The starting design was a 63-residue helical minibinder set against chorismate--pyruvate lyase from Tolumonas.

Target sequence: MSKVNHGSLSTLTPQGRLLPYTGHLDALCWSSAAALPLKKAQTDWLLFSGSLTARLQQHTDALSLQLLTSGWQPDEQIPGRLVRQVLLSDGQHPWIWGLTQVDASQLQQEADLLHWSAQPLGVLLFAEEQASVRQFEIADFAASAEFCSMLPQWGCSVRRPLWGRRSVLQFRSCRLLLTEVFLPEHPMYGV

Starting binder: MTKEQLKRNAREALKTENAEANLFFAILDYWMDNPELSKEEFDEVLAEIAEVVKEEYEKKKAQ

Computed backbone of the complex, before any changes:
Amino acid sequence: MSKVNHGSLSTLTPQGRLLPYTGHLDALCWSSAAALPLKKAQTDWLLFSGSLTARLQQHTDALSLQLLTSGWQPDEQIPGRLVRQVLLSDGQHPWIWGLTQVDASQLQQEADLLHWSAQPLGVLLFAEEQASVRQFEIADFAASAEFCSMLPQWGCSVRRPLWGRRSVLQFRSCRLLLTEVFLPEHPMYGV
Amino acid sequence: MTKEQLKRNAREALKTENAEANLFFAILDYWMDNPELSKEEFDEVLAEIAEVVKEEYEKKKAQ
């Protein structure tokens, strides 16, 4: 349990975790990297299709993952969506805010076909093999005042522009939407 | 992430309030960390995780 005051104790969950972002992302303007004024290092990071965790480990010995939230989307009117938010940090500052949204509606429907709680495994076993080519869309998250209000609460500085990416992955029978914001202290922004 | 670490993560996920979600994300993390695995290799991993789930369910029934 952290004793560090990230604003106040009211900014932590009952388990002592940092608060997740609960606002909207639908107002952001998503575009291809080619349409944006990206520096070469930024393009290289934002379009990197491999494991961000593995790549970040080459830049720090202290990489850690902080879970902000995980579970079925509790206030969502669209059932069957799993959500997880994380912060990937170098031990001092978060470098990546990550949001994974999983359309798992088929999993909920198939729950009635399995006689106990191994539902995720059932979905995984029914998946067709599919080659996945990640295509990234980029947005400047500095355009969202609501998102940026989280930065001080997470111990981050403020930056303009603040680049985030999204991509769609198919994992077995589940469609995933991954959204990742490269936070101000991330190495891609340079010194 | 190794397969043995995935099994440990799966057992921990099954102890949580959001066991199904946390199990799903543990498996997804393993798949993303191991892009070289063939379909057959990953199916074997899934079968092993299914056995972990069954073992944990059997333990709960025995209590």

All structures and rankings here were computed predictions, and none was checked by experiment.

The binder's second helix lay across the target's strands. Its F24, F25, L28 and W31 met a hydrophobic surface that included target L82, V102, F171 and L176, while its D29 formed a salt bridge with target R84. From the third helix, F42 and D43 reached target R172, and L46 rested on target L124. Each round mutated the parent, meaning the best binder so far.

Round 1 made F25Q in helix 2, where the phenylalanine had lain against target L82, V83, R84, T100 and V102. The mutant ranked far worse and could not be placed on the target with confidence. A polar amide was probably a poor substitute for a broad ring covering this largely nonpolar patch.

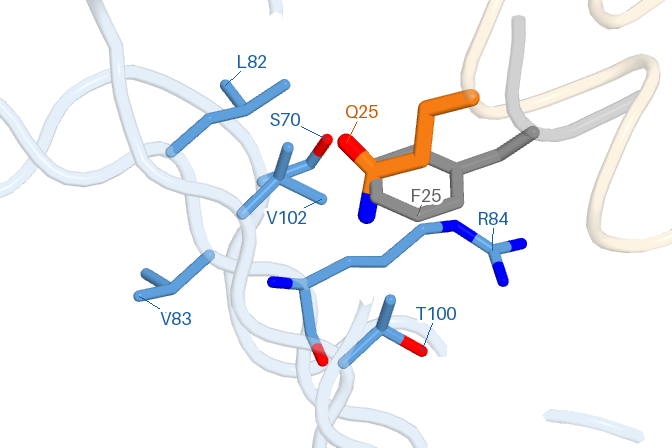
F25Q is shown with the old side chain in gray, the new one in orange, and target residues including L82, R84 and V102 in blue. In every panel, a dashed line is a polar contact in that particular model; some don't hold up in repeat predictions, and the text doesn't count them.

Round 2 combined W31D/K39D/L46K. W31 had touched target F171, K39 had sat near the like-charged target R172, and L46 had contacted target L124. The combination ranked worse. Both aspartates formed salt bridges with target R172, but binder D43 lost its own, K46 found no steady partner, and in the shifted pose binder F24 and F42 left target F171. The new charge pairs apparently could not repay the lost packing, although no single mutation could be blamed.

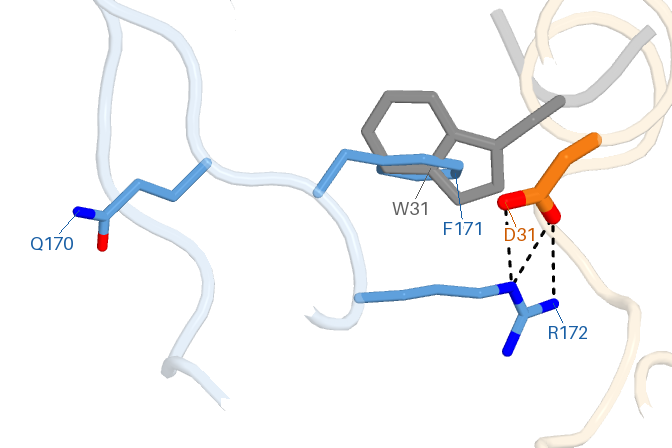
W31D is shown beside target Q170, F171 and R172.

Round 3 tried E17P early in helix 2, where the glutamate had no steady target contact. The ranking hardly moved, and the parent stayed. Proline made no steady contact either, though others appeared, including binder F24 with target L124. A helix's first turn often tolerates proline because it needs no backbone NH there for helical hydrogen bonds.

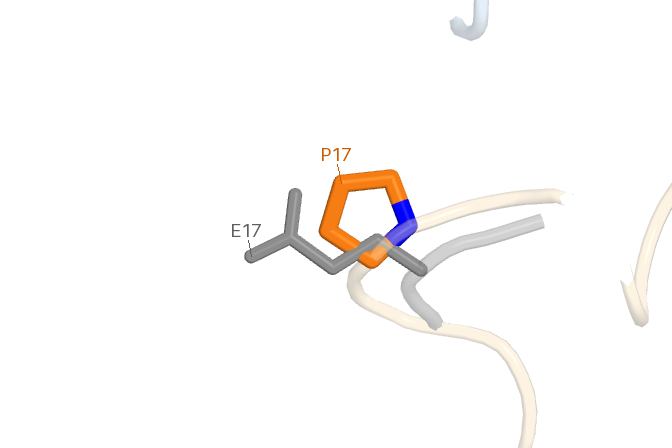
E17P is shown with no target residue near enough to draw.

In round 4, D33E lengthened a helix 2 side chain that had grazed target S51. It ranked about the same and was not kept. The pose shifted and the glutamate merely brushed target H6, seemingly trading one marginal contact for another.

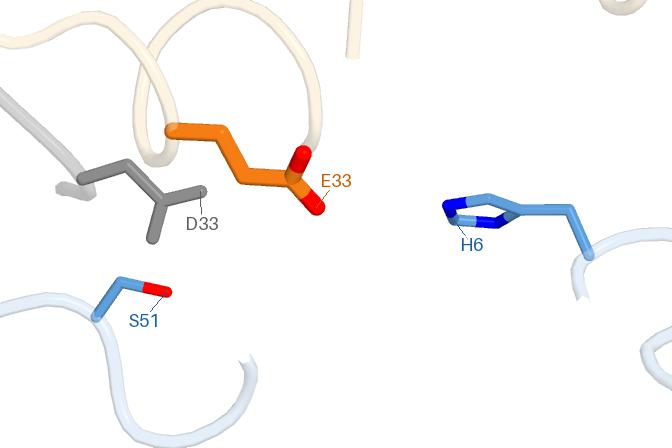
D33E appears with target H6 and S51.

Round 5 introduced D29R, reversing the charge of the residue paired with target R84. This ranked far worse, and no reliable pose emerged. The likely cause was that an attraction had become a repulsion between two arginines.

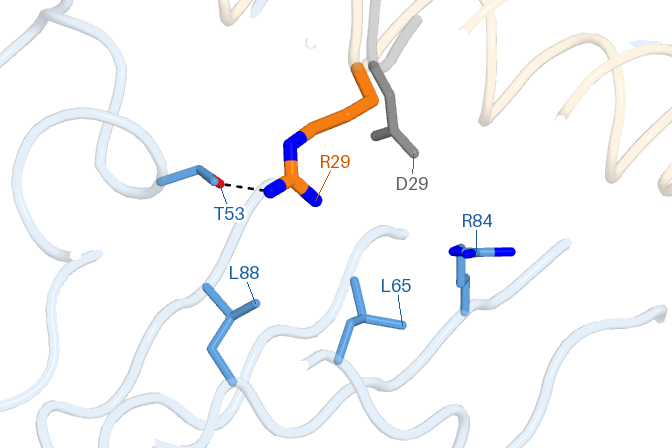
D29R is drawn among target T53, L65, R84 and L88.

Round 6 tested Y57H, at a helix 3 position without a steady target partner. The result was level with the parent, which was retained. Although the pose moved, histidine also found no partner, consistent with a peripheral role in this design.

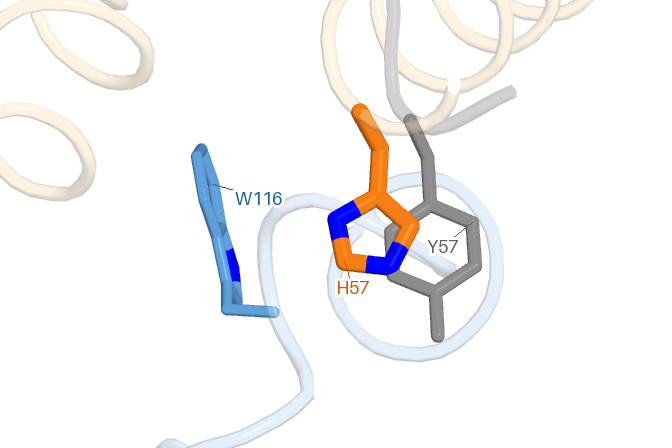
Y57H is shown near target W116.

Round 7 brought together M32Q/D33E/K39D. M32 had rested on target L169, D33 had grazed target S51, and K39 had been close to target R172. The trio ranked worse. Q32 still met target L169 and E33 hydrogen-bonded to target H6, but D39 scarcely reached target R172, and binder F24 lost target C174 as the pose shifted. These contacts did not reveal which mutation was responsible.

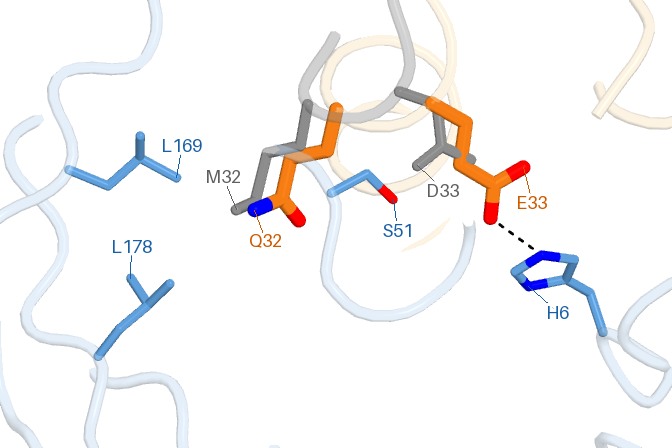
M32Q and D33E are shown with target H6, S51, L169 and L178.

Round 8 made F24Q, replacing a ring that contacted target L82, V102, F171 and C174. It ranked about the same and was set aside. Glutamine lay against target L82 and L121 in a shifted pose. Binder L28 and F42 lost target F171, while binder E20 gained target W72 and E110, and binder W31 gained target L125. The rearrangement may have offset the missing ring.

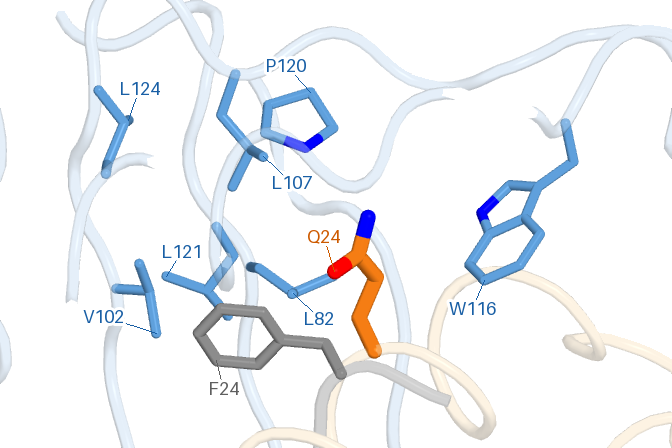
F24Q is drawn with target residues including L82, V102 and L121.

Round 9 applied I27F/L28I/V53E. L28 had been seated against target F171 and L176, whereas I27 and V53 had only skimmed target F171 and W116, respectively. The design ranked far worse, with no trustworthy placement on the target. Extra bulk at 27, a β-branched side chain at 28 or a charge at 53 could each have disturbed the fit, but their effects were not separated.

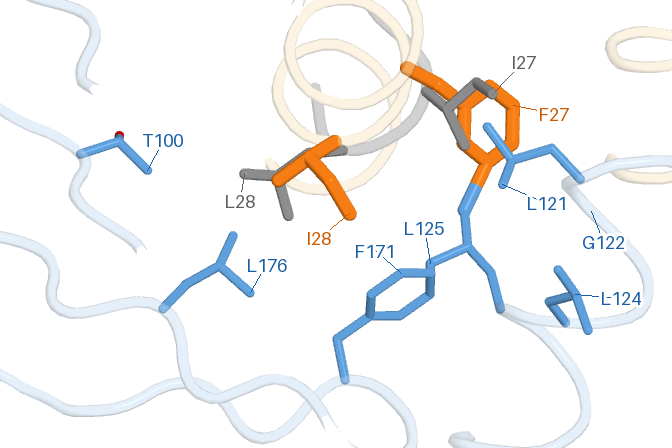
I27F and L28I appear with target residues including L124, F171 and L176.

In round 10, K54E reversed a helix 3 charge that had no lasting target contact. The ranking was essentially unchanged, so the parent stood. Glutamate just reached target A118, and binder A50 gained target L121. With no salt bridge to the target made or broken, the charge probably mattered little.

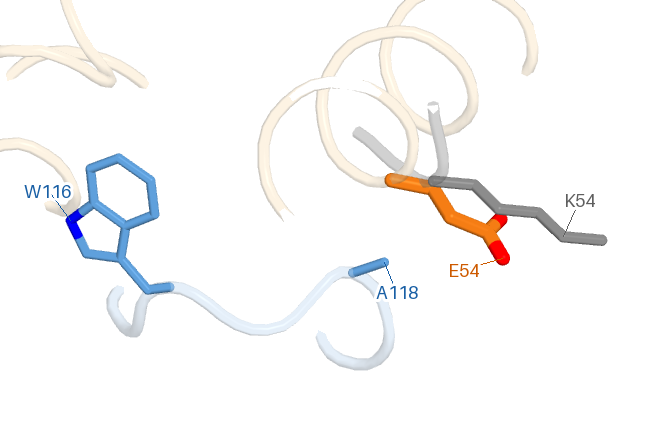
K54E is shown near target W116 and A118.

Round 11 tried I49L, at another helix 3 residue lacking a steady target contact. It ranked on a par with the parent and was dropped. Leucine also stayed off the target, though binder I27 settled against target F171. Swapping similar hydrophobic residues here presumably changed little.

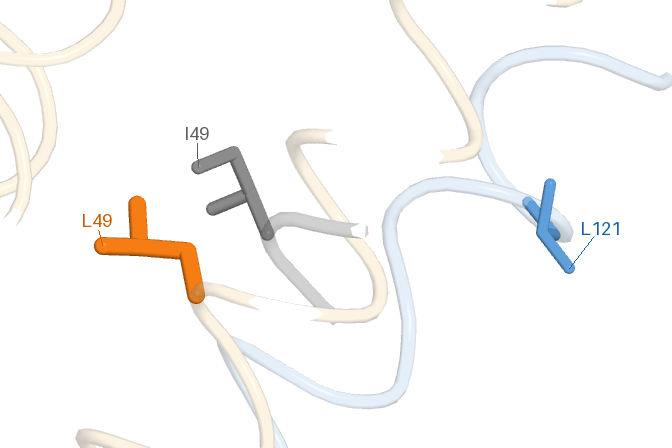
I49L is drawn with target L121.

Round 12 combined L14N/E17P/M32Q. Neither L14, in helix 1, nor E17 had held a steady target contact, while M32 had rested on target L169. This design ranked better and became the parent. N14 hydrogen-bonded to the backbone of target W116 and A118 and lay against target S117, while P17 and Q32 lightly touched target W72 and L169, respectively. The pose shifted, bringing binder E20, F24 and A50 onto target A118, L124 and L125, in that order, and breaking the hydrogen bond from binder N18 to target S70.

An asparagine amide can both donate and accept hydrogen bonds, which suits exposed loop backbone. That made L14N a plausible contributor, especially as E17P alone had been neutral, but it was never tested by itself.

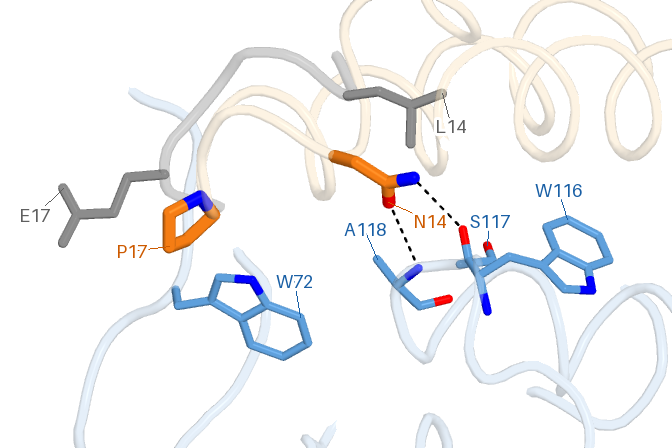
L14N and E17P are shown near target W72, W116, S117 and A118, with the old binder laid onto the new pose.

Round 13 made W31Y, where the tryptophan now spanned target L169 and F171. The mutant ranked far worse. Tyrosine kept target F171 but not L169, and binder V53 lost target S117, although a few contacts formed elsewhere. The larger indole probably covered this hydrophobic patch in a way that a single ring could not.

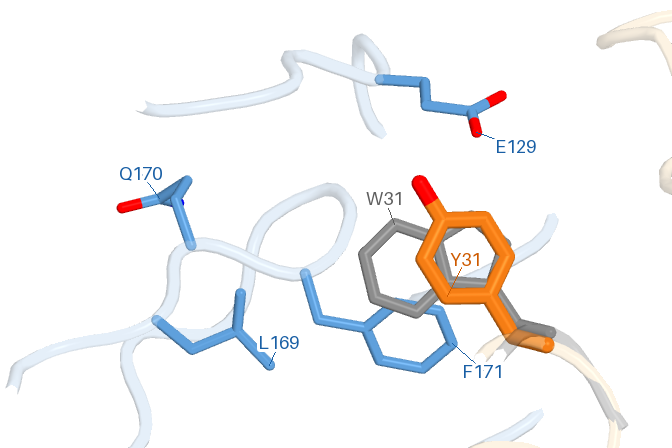
W31Y is shown with target E129, L169, Q170 and F171.

Round 14 revisited D33E, the aspartate having no steady target contact in this parent. It ranked better and was carried forward. E33 lay against target V4 and H6 and hydrogen-bonded to the histidine, which binder M1 and D29 now also contacted. The extra methylene probably let the carboxylate reach the target's N-terminal segment. Since the same mutation had been neutral in round 4, its value seemed to depend on the surrounding sequence and pose.

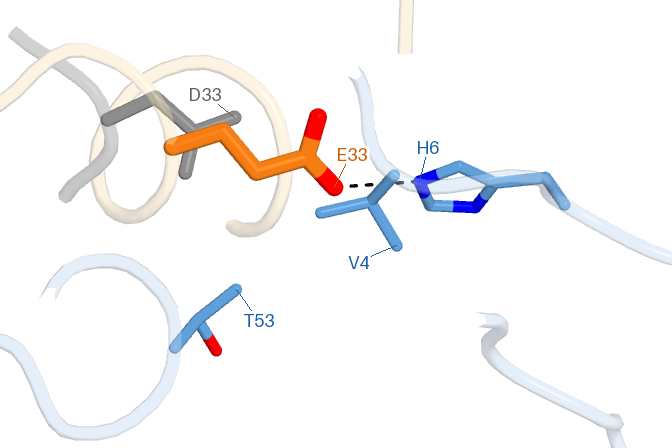
D33E appears beside target V4, H6 and T53.

Round 15 tested N18D in helix 2, where the asparagine only brushed target S70 and G71. The ranking held steady, and the parent remained. Aspartate made similarly faint contact with target G71 and W72, and binder E20 lost a hydrogen bond to the backbone of target Q119. Position 18 appeared to contribute little in this pose.

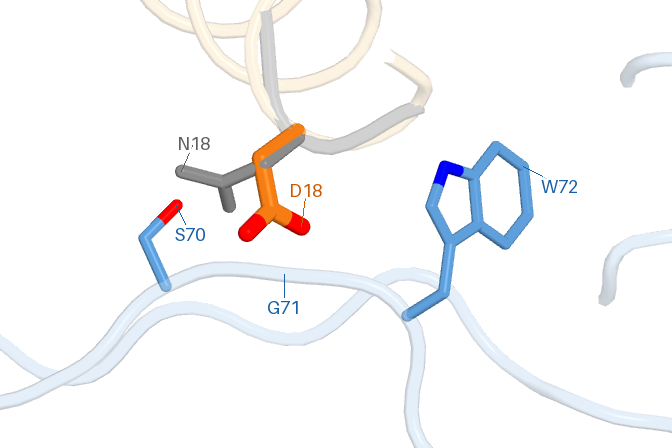
N18D is drawn with target S70, G71 and W72.

Round 16 introduced R8K/W31Y/E36A. R8 in helix 1 and E36 in a loop had no steady target partners, while W31 covered target L169 and F171. The result ranked far worse. K8 and A36 stayed off the target, and Y31 gained a hydrogen bond to target E129 but again lost target L169. Among other changes, binder M1 left target H6 and binder N14 lost its bond to target W116. Given round 13, W31Y was the likeliest cause.

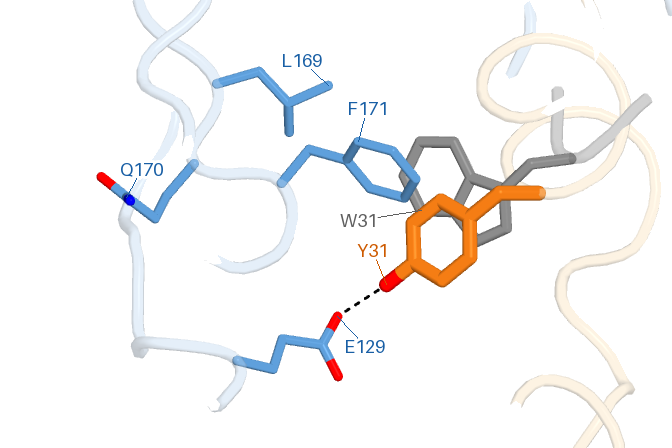
W31Y is drawn among target E129, L169, Q170 and F171.

Round 17 made A47K in helix 3, where the alanine had no steady target contact. It ranked about even with the parent and was not adopted. Lysine only grazed target L125 and formed no salt bridge, so it probably added little.

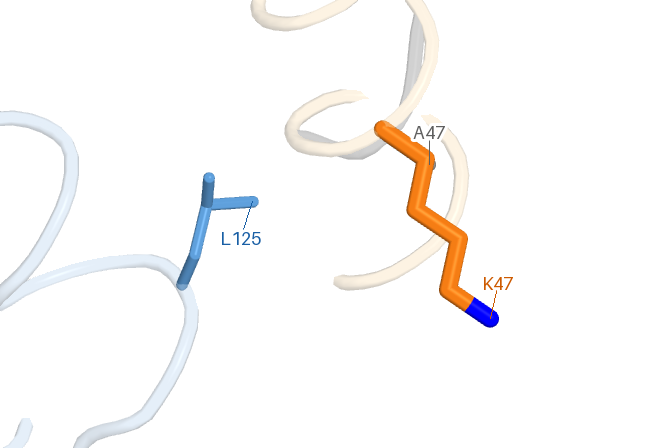
A47K is shown near target L125.

The best design overall came from round 14 and carried L14N/E17P/M32Q/D33E. It ranked far better than the start, and its interface was predicted with confidence.

Final binder: MTKEQLKRNAREANKTPNAEANLFFAILDYWQENPELSKEEFDEVLAEIAEVVKEEYEKKKAQ

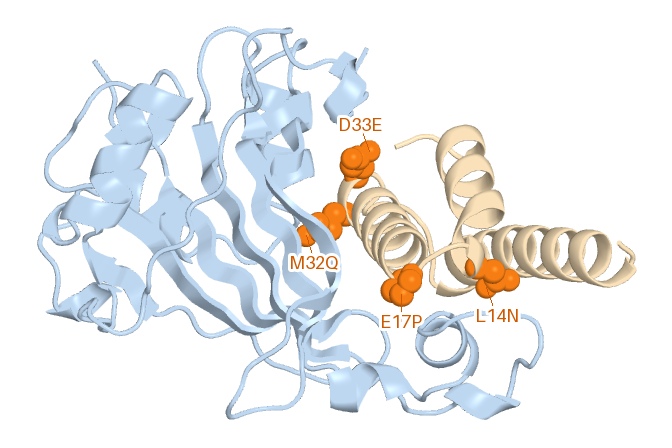
The final complex is shown with the target in pale blue, the binder in pale orange, and side chains that differ from the start as orange spheres.

For this target, the predictions favored a hydrophobic face on helix 2 with polar contacts around it. The clearest preferences were for phenylalanine at binder position 25 over target L82 and T100, an acidic residue at 29 opposite target R84, and tryptophan at 31 across target L169 and F171. Binder L28, F42 and L46 added nonpolar packing and D43 paired with target R172, though none was tested alone. Binder F24 was well embedded, yet glutamine had been tolerated there in the starting design.

At the edges, the favored combination placed asparagine at binder position 14 against the target's 116–118 loop, alongside proline at 17 and glutamine at 32, with glutamate at 33 reaching target H6. The predictions argued against glutamine at 25, arginine at 29 and tyrosine at 31, and, less certainly, against trading hydrophobic packing for extra charge pairs. Single mutations at binder positions 18, 47, 49, 54 and 57 made little difference.